# A nanobody against RNA polymerase subunit Rpo8

How can a binder cover greasy side chains without leaving their charged neighbours short of partners? That is the problem posed by this site on Rpo8, a DNA-directed RNA polymerase subunit from Thermoprotei, whose strands mix the two kinds of residue.

Target: MDSIRSRVKVLSIKDSRIPGVKIIELGGEELSITMDLHRELITFREGDELEMVTSKNLPKYKDGVDLCARGVIVSIKDKDHKRIVISLWGYLVIIKPNDPSILDKLDLKPSDEIYYCLIK

Starting nanobody: EVQLVESGGGLVQPGGSLRLSCAASGRTSSILLWAWFRQAPGQEREFVAGIILAGDRTLYADSVRGRFTNSRDNSKNTLYLQMNSLRAEDTAVYYCAAVVDDDDDDYGKGGFYGYWGQGTLVTVSS

Predicted complex (target, then binder):
Amino acid sequence: MDSIRSRVKVLSIKDSRIPGVKIIELGGEELSITMDLHRELITFREGDELEMVTSKNLPKYKDGVDLCARGVIVSIKDKDHKRIVISLWGYLVIIKPNDPSILDKLDLKPSDEIYYCLIK
Amino acid sequence: EVQLVESGGGLVQPGGSLRLSCAASGRTSSILLWAWFRQAPGQEREFVAGIILAGDRTLYADSVRGRFTNSRDNSKNTLYLQMNSLRAEDTAVYYCAAVVDDDDDDYGKGGFYGYWGQGTLVTVSS
Repeated sequence: MDSIRSRVKVLSIKDSRIPGVKIIELGGEELSITMDLHRELITFREGDELEMVTSKNLPKYKDGVDLCARGVIVSIKDKDHKRIVISLWGYLVIIKPNDPSILDKLDLKPSDEIYYCLIK
Repeated sequence: EVQLVESGGGLVQPGGSLRLSCAASGRTSSILLWAWFRQAPGQEREFVAGIILAGDRTLYADSVRGRFTNSRDNSKNTLYLQMNSLRAEDTAVYYCAAVVDDDDDDYGKGGFYGYWGQGTLVTVSS
């Protein structure tokens, strides 16, 4: 298994303490996401439904439409509080699966490179 | 709670070097990502370099790759930024920032870097 794909909805986009940066919350049946991103990189809005892809290989995406970035794993919590933190060159993505076993499919470790995409 | 204090800023000529320090105190064992940002006058704050403490993976902005080295000393709870081959465009206030592991999941409340230093000014000028 080299990718996780899940449908999510953009629940909120709010200002960050860091000027120009937004905090975005996304949620679906399988997982929730809290992330930050510079406003110029955001191509979606509240209510949009997206496919989140976390993958070891670059997935198919539409340049200028989809968000795809290569990041690095910052942290993976143990089985009781499974979540993954990814750094996208300083921006952070926190993924919290409802079922912790979904993260086990990727066999991820801190310092691993991973692609994180939000596909329309 | 983590406190961060930067030091080592100053005036330096183009092509010169400077080393910044960021001393951490408090619950420093909770730090997941320890980073430098900078802000030039009239510009937005931007990521410069960081260390992911698990695995000691160092991250760099493209504009500083090959010129800056981020490192840390665990015995002193100090993060360092060695800046070489400095250019006028490196002039900025440099901030140390930390992402900590928090049971209350505070990552998204007011920005994921929950702790910031006061900043130290670096001026690169002839």

All structures and outcomes here are computed, not measured. Numbering runs sequentially along each chain, without an antibody scheme. Residues are the binder's unless marked as the target's. Each variant is built on, and compared with, the incumbent, the best design so far.

## CDR3 and CDR2 around the target's strands

Problem: Is the L53P, G114K variant a poorer binder than the starting design?

Solution: No, it is predicted to bind better and becomes the incumbent. Neither position holds a steady target contact before or after, so contacts do not explain the gain. Proline may stiffen CDR2, but neither edit is tested alone.

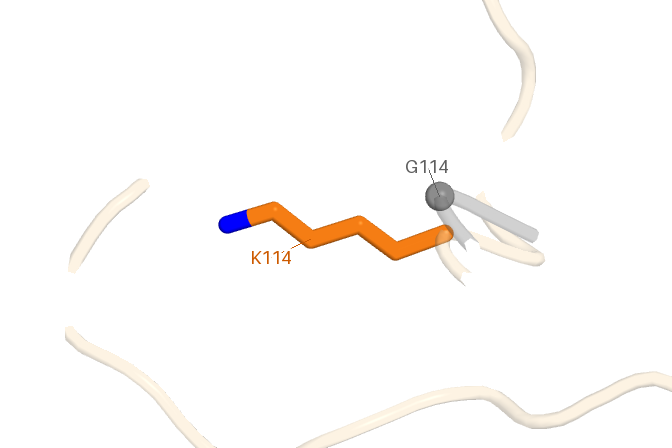
G114K, with no target residue near enough to draw; close-ups show old side chains gray, new ones orange and target residues blue. These views use one predicted model apiece and draw its polar contacts as dashes; the description keeps to bonds found in a majority of the models.

Problem: Are D105Q and K109Y together enhancing, neutral or detrimental for affinity?

Solution: Neutral in the model, so the incumbent stays. Q105 gives up the aspartate's salt bridges to target R83 and K96, and Y109 only grazes target R17, where the lysine made a backbone hydrogen bond. These polar links seem dispensable here, perhaps because water competes for them.

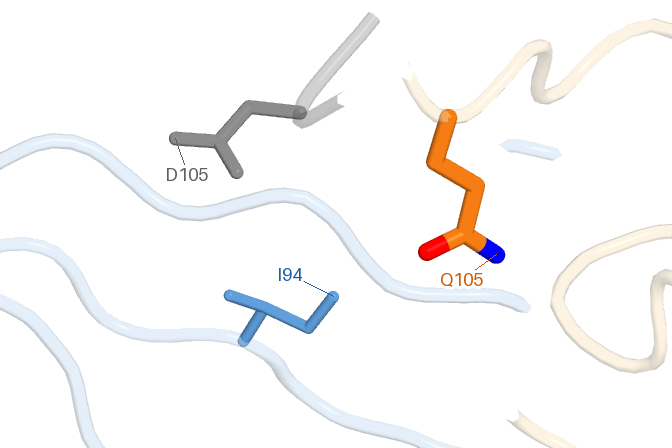
D105Q near target I94, with the old binder laid onto the new pose.

Problem: How would binding shift with K109L and F112V?

Solution: It would likely weaken greatly. L109 exchanges the backbone bond to target R17 for packing on target K14. F112 spans target T34, M35, D36, L92 and I94, while valine reaches only L92 and I94, suggesting an underfilled patch.

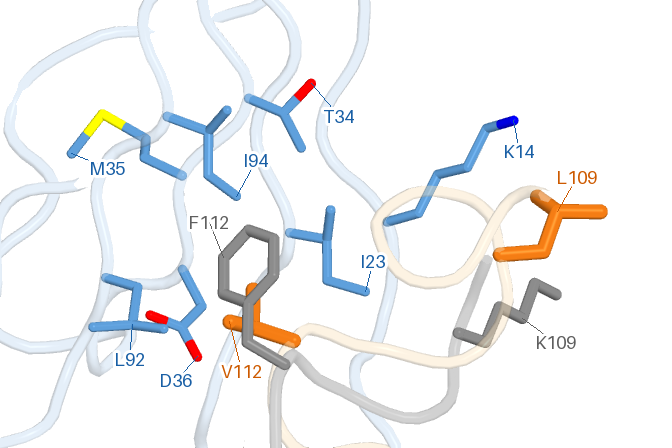
F112V and K109L with target K14, T34, M35, D36, L92 and I94.

Problem: Do L59G and F112V make the binder less effective?

Solution: Yes, predicted binding is weaker. Glycine removes CDR2's leucine packing on target V72, and V112 keeps only target D36 and L92. New packing elsewhere on target I18 and W89 apparently cannot repay the loss.

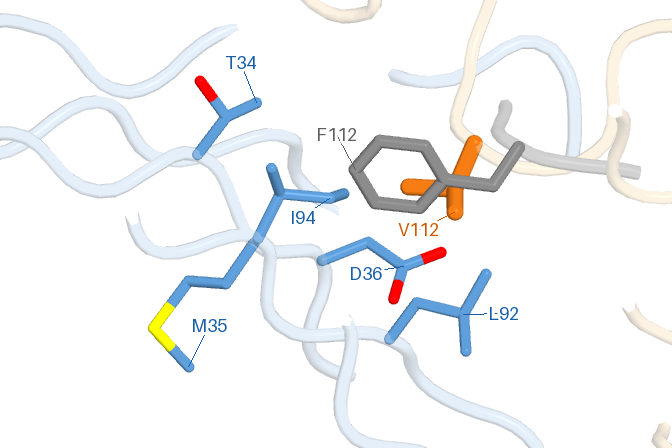
F112V with target T34, M35, D36, L92 and I94.

Problem: Is the Y107L, G111R variant a poorer binder than the incumbent?

Solution: No, it is predicted to bind far better, and both edits are carried forward. Y107 rests on target T34, whereas L107 packs on target I94, a natural nonpolar partner. R111 has no steady contact where glycine brushed target S16. G108 gains a backbone hydrogen bond to target T34 and D101 packs on target K77, though D103 loses its salt bridge there. CDR3 may simply sit better, through either edit or both.

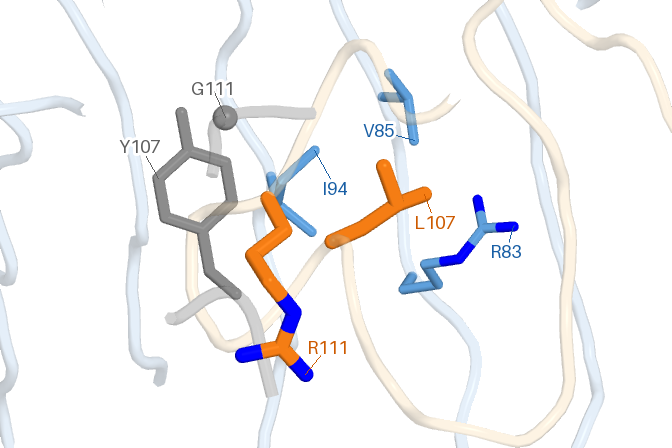
Y107L and G111R near target R83, V85 and I94, with the old binder laid onto the new pose.

## CDR1 and the neighbouring loops

Problem: Are L33V and G55A enhancing, neutral or detrimental?

Solution: Strongly detrimental, by prediction. Light touches become packing, V33 on target V74 and A55 on target P110 and S111. However, L32 leaves target S75, and A54 loses its packing on target P110 and its backbone hydrogen bond to target S111. The added methyl at 55 may displace its neighbour.

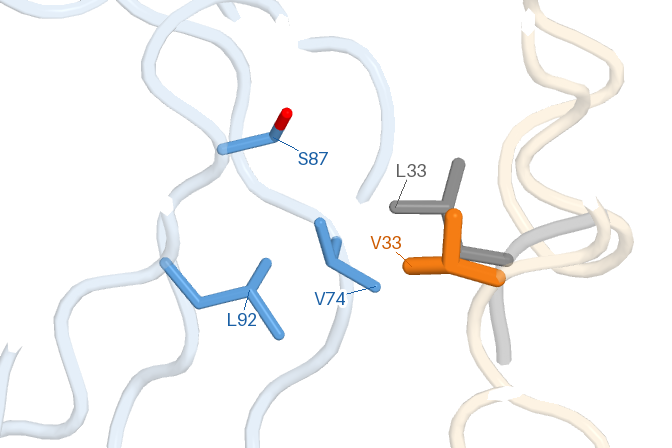
L33V with target V74, S87 and L92.

Problem: How would binding shift with L33E and Y113E?

Solution: It is expected to weaken greatly. E33 hydrogen-bonds to target S87 and the backbone of target G90, but E113 loses the tyrosine's bond to that backbone, and the pose shifts. A carboxylate may be costly where leucine lay near the target's nonpolar V74 and L92.

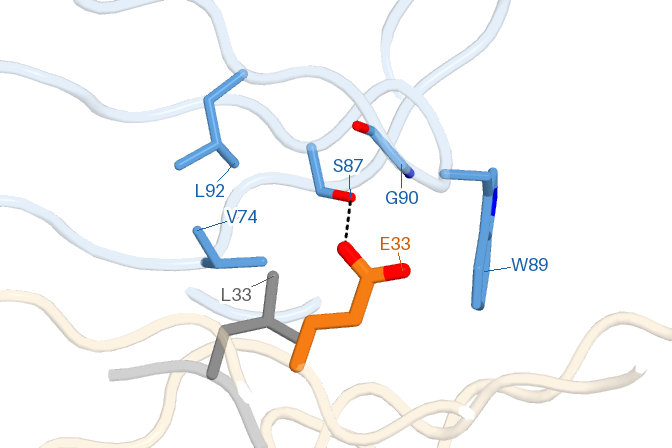
L33E with target V74, S87, W89, G90 and L92.

Problem: Do D103W and D105E make the binder less effective?

Solution: Yes, modelled binding is weaker. W103 packs on target R83, where aspartate had no steady contact. Yet the longer E105 misses the salt bridge to target K96, D101 loses target K77, and G108 loses target T34. Keeping the charge at 105 does not guarantee keeping its geometry.

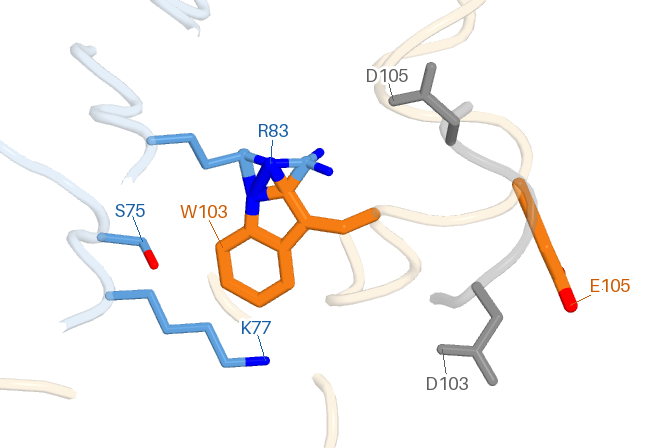
D103W and D105E near target S75, K77 and R83, with the old binder laid onto the new pose.

Problem: Is the D102L, F112V variant a poorer binder than the incumbent?

Solution: Yes, far poorer in the prediction, with no reliable pose to inspect. D102 has no steady contact to lose, so suspicion falls on removing the broadly packed F112 ring.

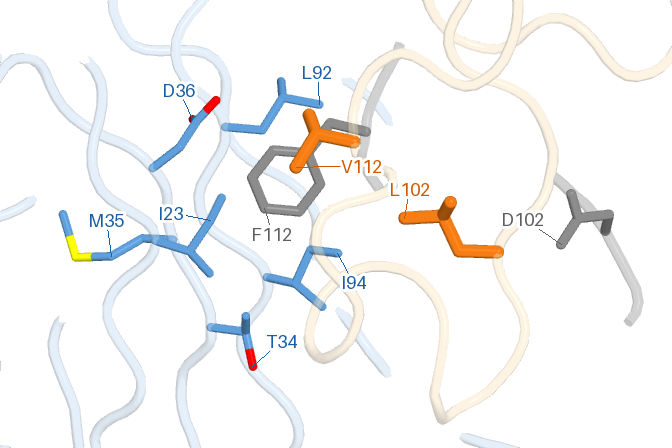
F112V and D102L with target T34, M35, D36, L92 and I94.

Problem: Are L32T and Y113Q enhancing, neutral or detrimental?

Solution: Strongly detrimental in the model, which cannot place the binder with confidence. The edits replace the leucine lying on target S75 and the tyrosine bonded to target G90. Shorter polar substitutes may fill neither role.

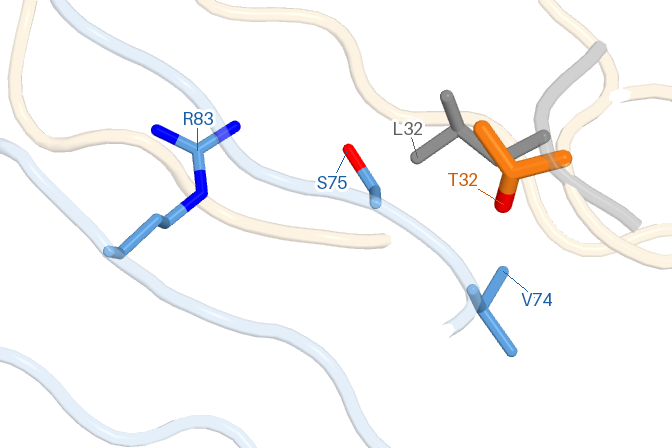
L32T with target V74, S75 and R83.

## The CDR2 turn and the middle of CDR3

Problem: How would binding shift with G55L and G110S?

Solution: It would probably weaken greatly. L55 packs on target P110 and S111, but A54 loses its hold on both and I52 leaves target V72. S110 loses the glycine's light touch on target I23 and T34. As with alanine, a side chain at 55 seems to crowd the turn.

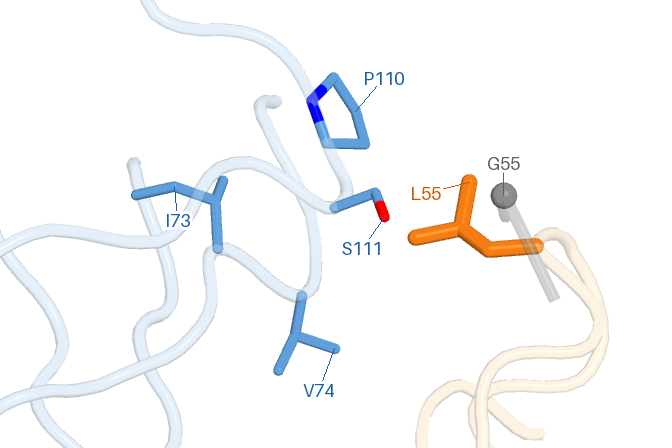
G55L with target I73, V74, P110 and S111.

Problem: Do L107Y and F112V make the binder less effective?

Solution: Yes, far less by prediction, and no trustworthy pose emerges. Both replaced residues pack on target I94, so restoring tyrosine while shrinking 112 plausibly undermines the same nonpolar patch from two sides.

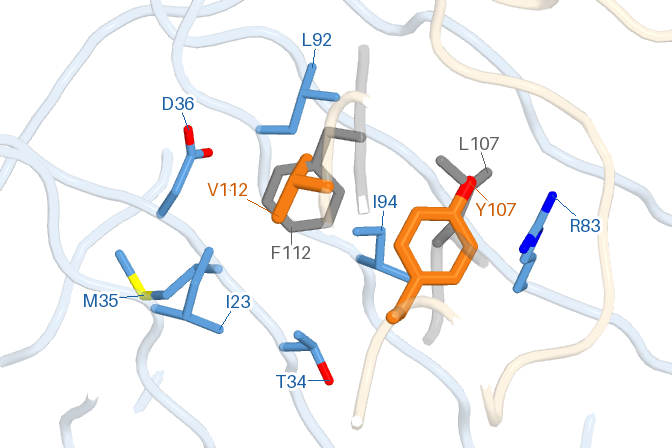
F112V and L107Y with target T34, M35, D36, R83, L92 and I94.

Problem: Is the G55D, D56E variant a poorer binder than the incumbent?

Solution: Yes, it is computed to be far poorer. Both original residues skim target S111; D55 now hydrogen-bonds to it, while E56 has no steady contact. Again A54 loses its contacts and I52 leaves target V72. Small, bulky and charged replacements at 55 share the A54 loss, suggesting that the turn needs glycine, although each comes with another edit.

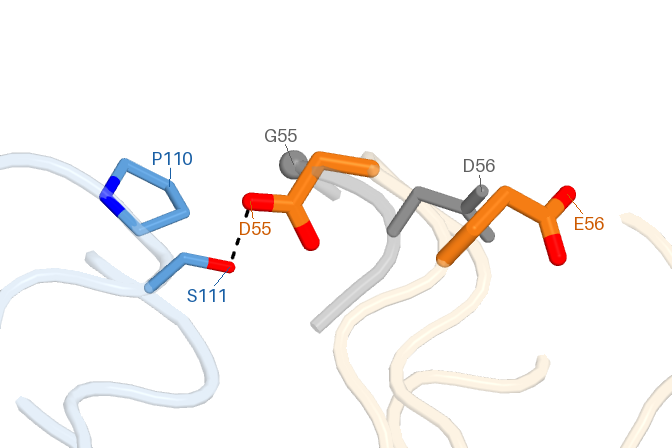
G55D and D56E with target P110 and S111.

## CDR3's acidic run and its surroundings

Problem: Are D105R and G110I enhancing, neutral or detrimental?

Solution: Strongly detrimental to predicted affinity. Charge reversal at 105 removes the salt bridge to target K96. I110 packs on target R83, V85 and I94, away from where glycine lay, while G108 and A54 lose their backbone hydrogen bonds. The extra bulk may rearrange the loop.

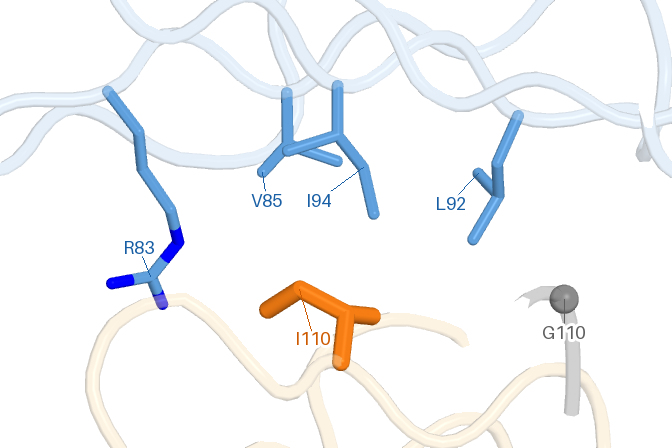
G110I near target R83, V85, L92 and I94, with the old binder laid onto the new pose.

Problem: How would binding shift with D102L and F112L?

Solution: It would probably not shift, and the incumbent stays. L112 keeps target M35, D36, L92 and I94, while L107 picks up target T34. L102 gains a backbone hydrogen bond to target R83; D101 loses its salt bridges, but D104 forms one with target K96. This variant differs from the much weaker D102L, F112V only at 112, so leucine suffices there and valine does not, presumably through reach.

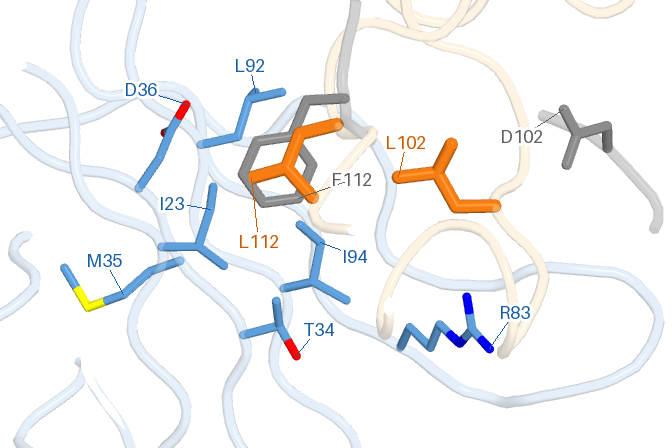
F112L and D102L with target T34, M35, D36, R83, L92 and I94.

Problem: Do D102Y and G110I make the binder less effective?

Solution: Yes, far less in the model. Y102 merely grazes target R83 and I94, and I110 target I23. G108 and A54 again lose their backbone bonds, consistent with isoleucine distorting a loop that favors glycine.

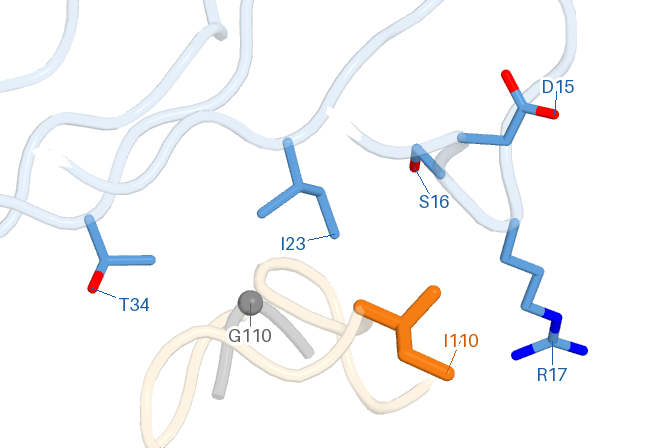
G110I with target D15, S16, R17, I23 and T34.

Problem: Is the D101Y, D105Q variant a poorer binder than the incumbent?

Solution: Yes, it is predicted to be far poorer. Y101 trades salt bridges to target K77 and R83 for packing on target H81, and Q105 loses target K96. D105Q was tolerated earlier in another background, so the likely cause is losing D101, or both acids at once.

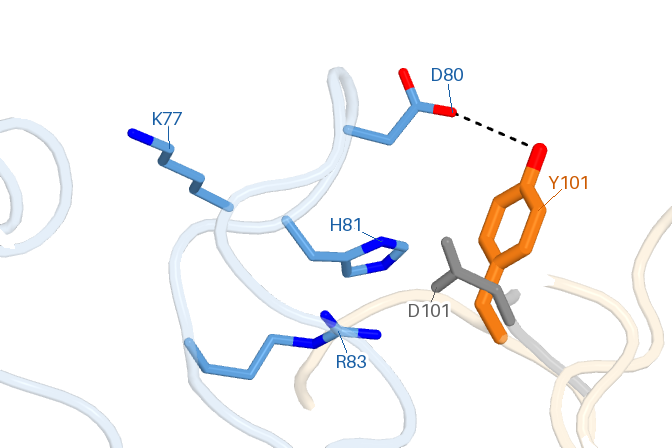
D101Y with target K77, D80, H81 and R83.

## The whole interface

The best design carries L53P, G114K, Y107L and G111R. It is predicted to bind far better than the start, with a confidently modelled interface.

Final nanobody: EVQLVESGGGLVQPGGSLRLSCAASGRTSSILLWAWFRQAPGQEREFVAGIIPAGDRTLYADSVRGRFTNSRDNSKNTLYLQMNSLRAEDTAVYYCAAVVDDDDDDLGKGRFYKYWGQGTLVTVSS

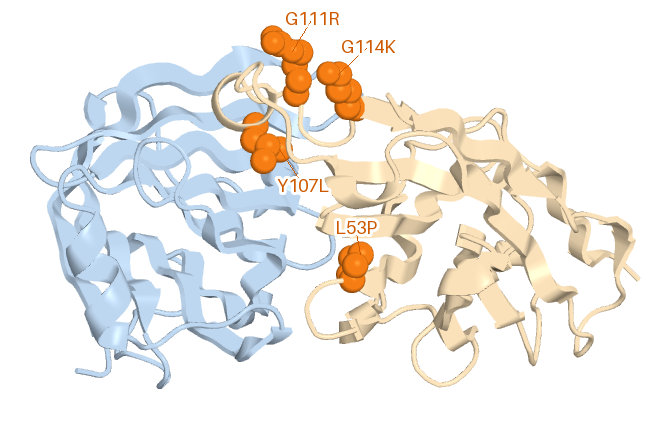
The final complex, with the target pale blue, the binder pale orange and changed side chains as orange spheres.

The predictions favor a sizeable hydrophobic residue at 112, phenylalanine or leucine, over target L92 and I94, with L107 alongside. They favor keeping acids in CDR3, particularly D101, facing target K77, R83 and K96, though individual salt bridges can be traded.

Around this core, the favored design keeps nonpolar L32 on target S75, I52 and L59 on target V72, and the Y113 hydrogen bond to target G90. F47 packing on target W89, and the salt bridges from E44 and R57 to target R39 and E113, persist from the start but are untested by edits.

The predictions disfavor valine at 112 and, on evidence from paired edits, a charge at 33 or side chains replacing G55 and G110. Above all, they disfavor new contacts that come at the cost of the backbone hydrogen bonds from A54 to target S111 and from G108 to target T34.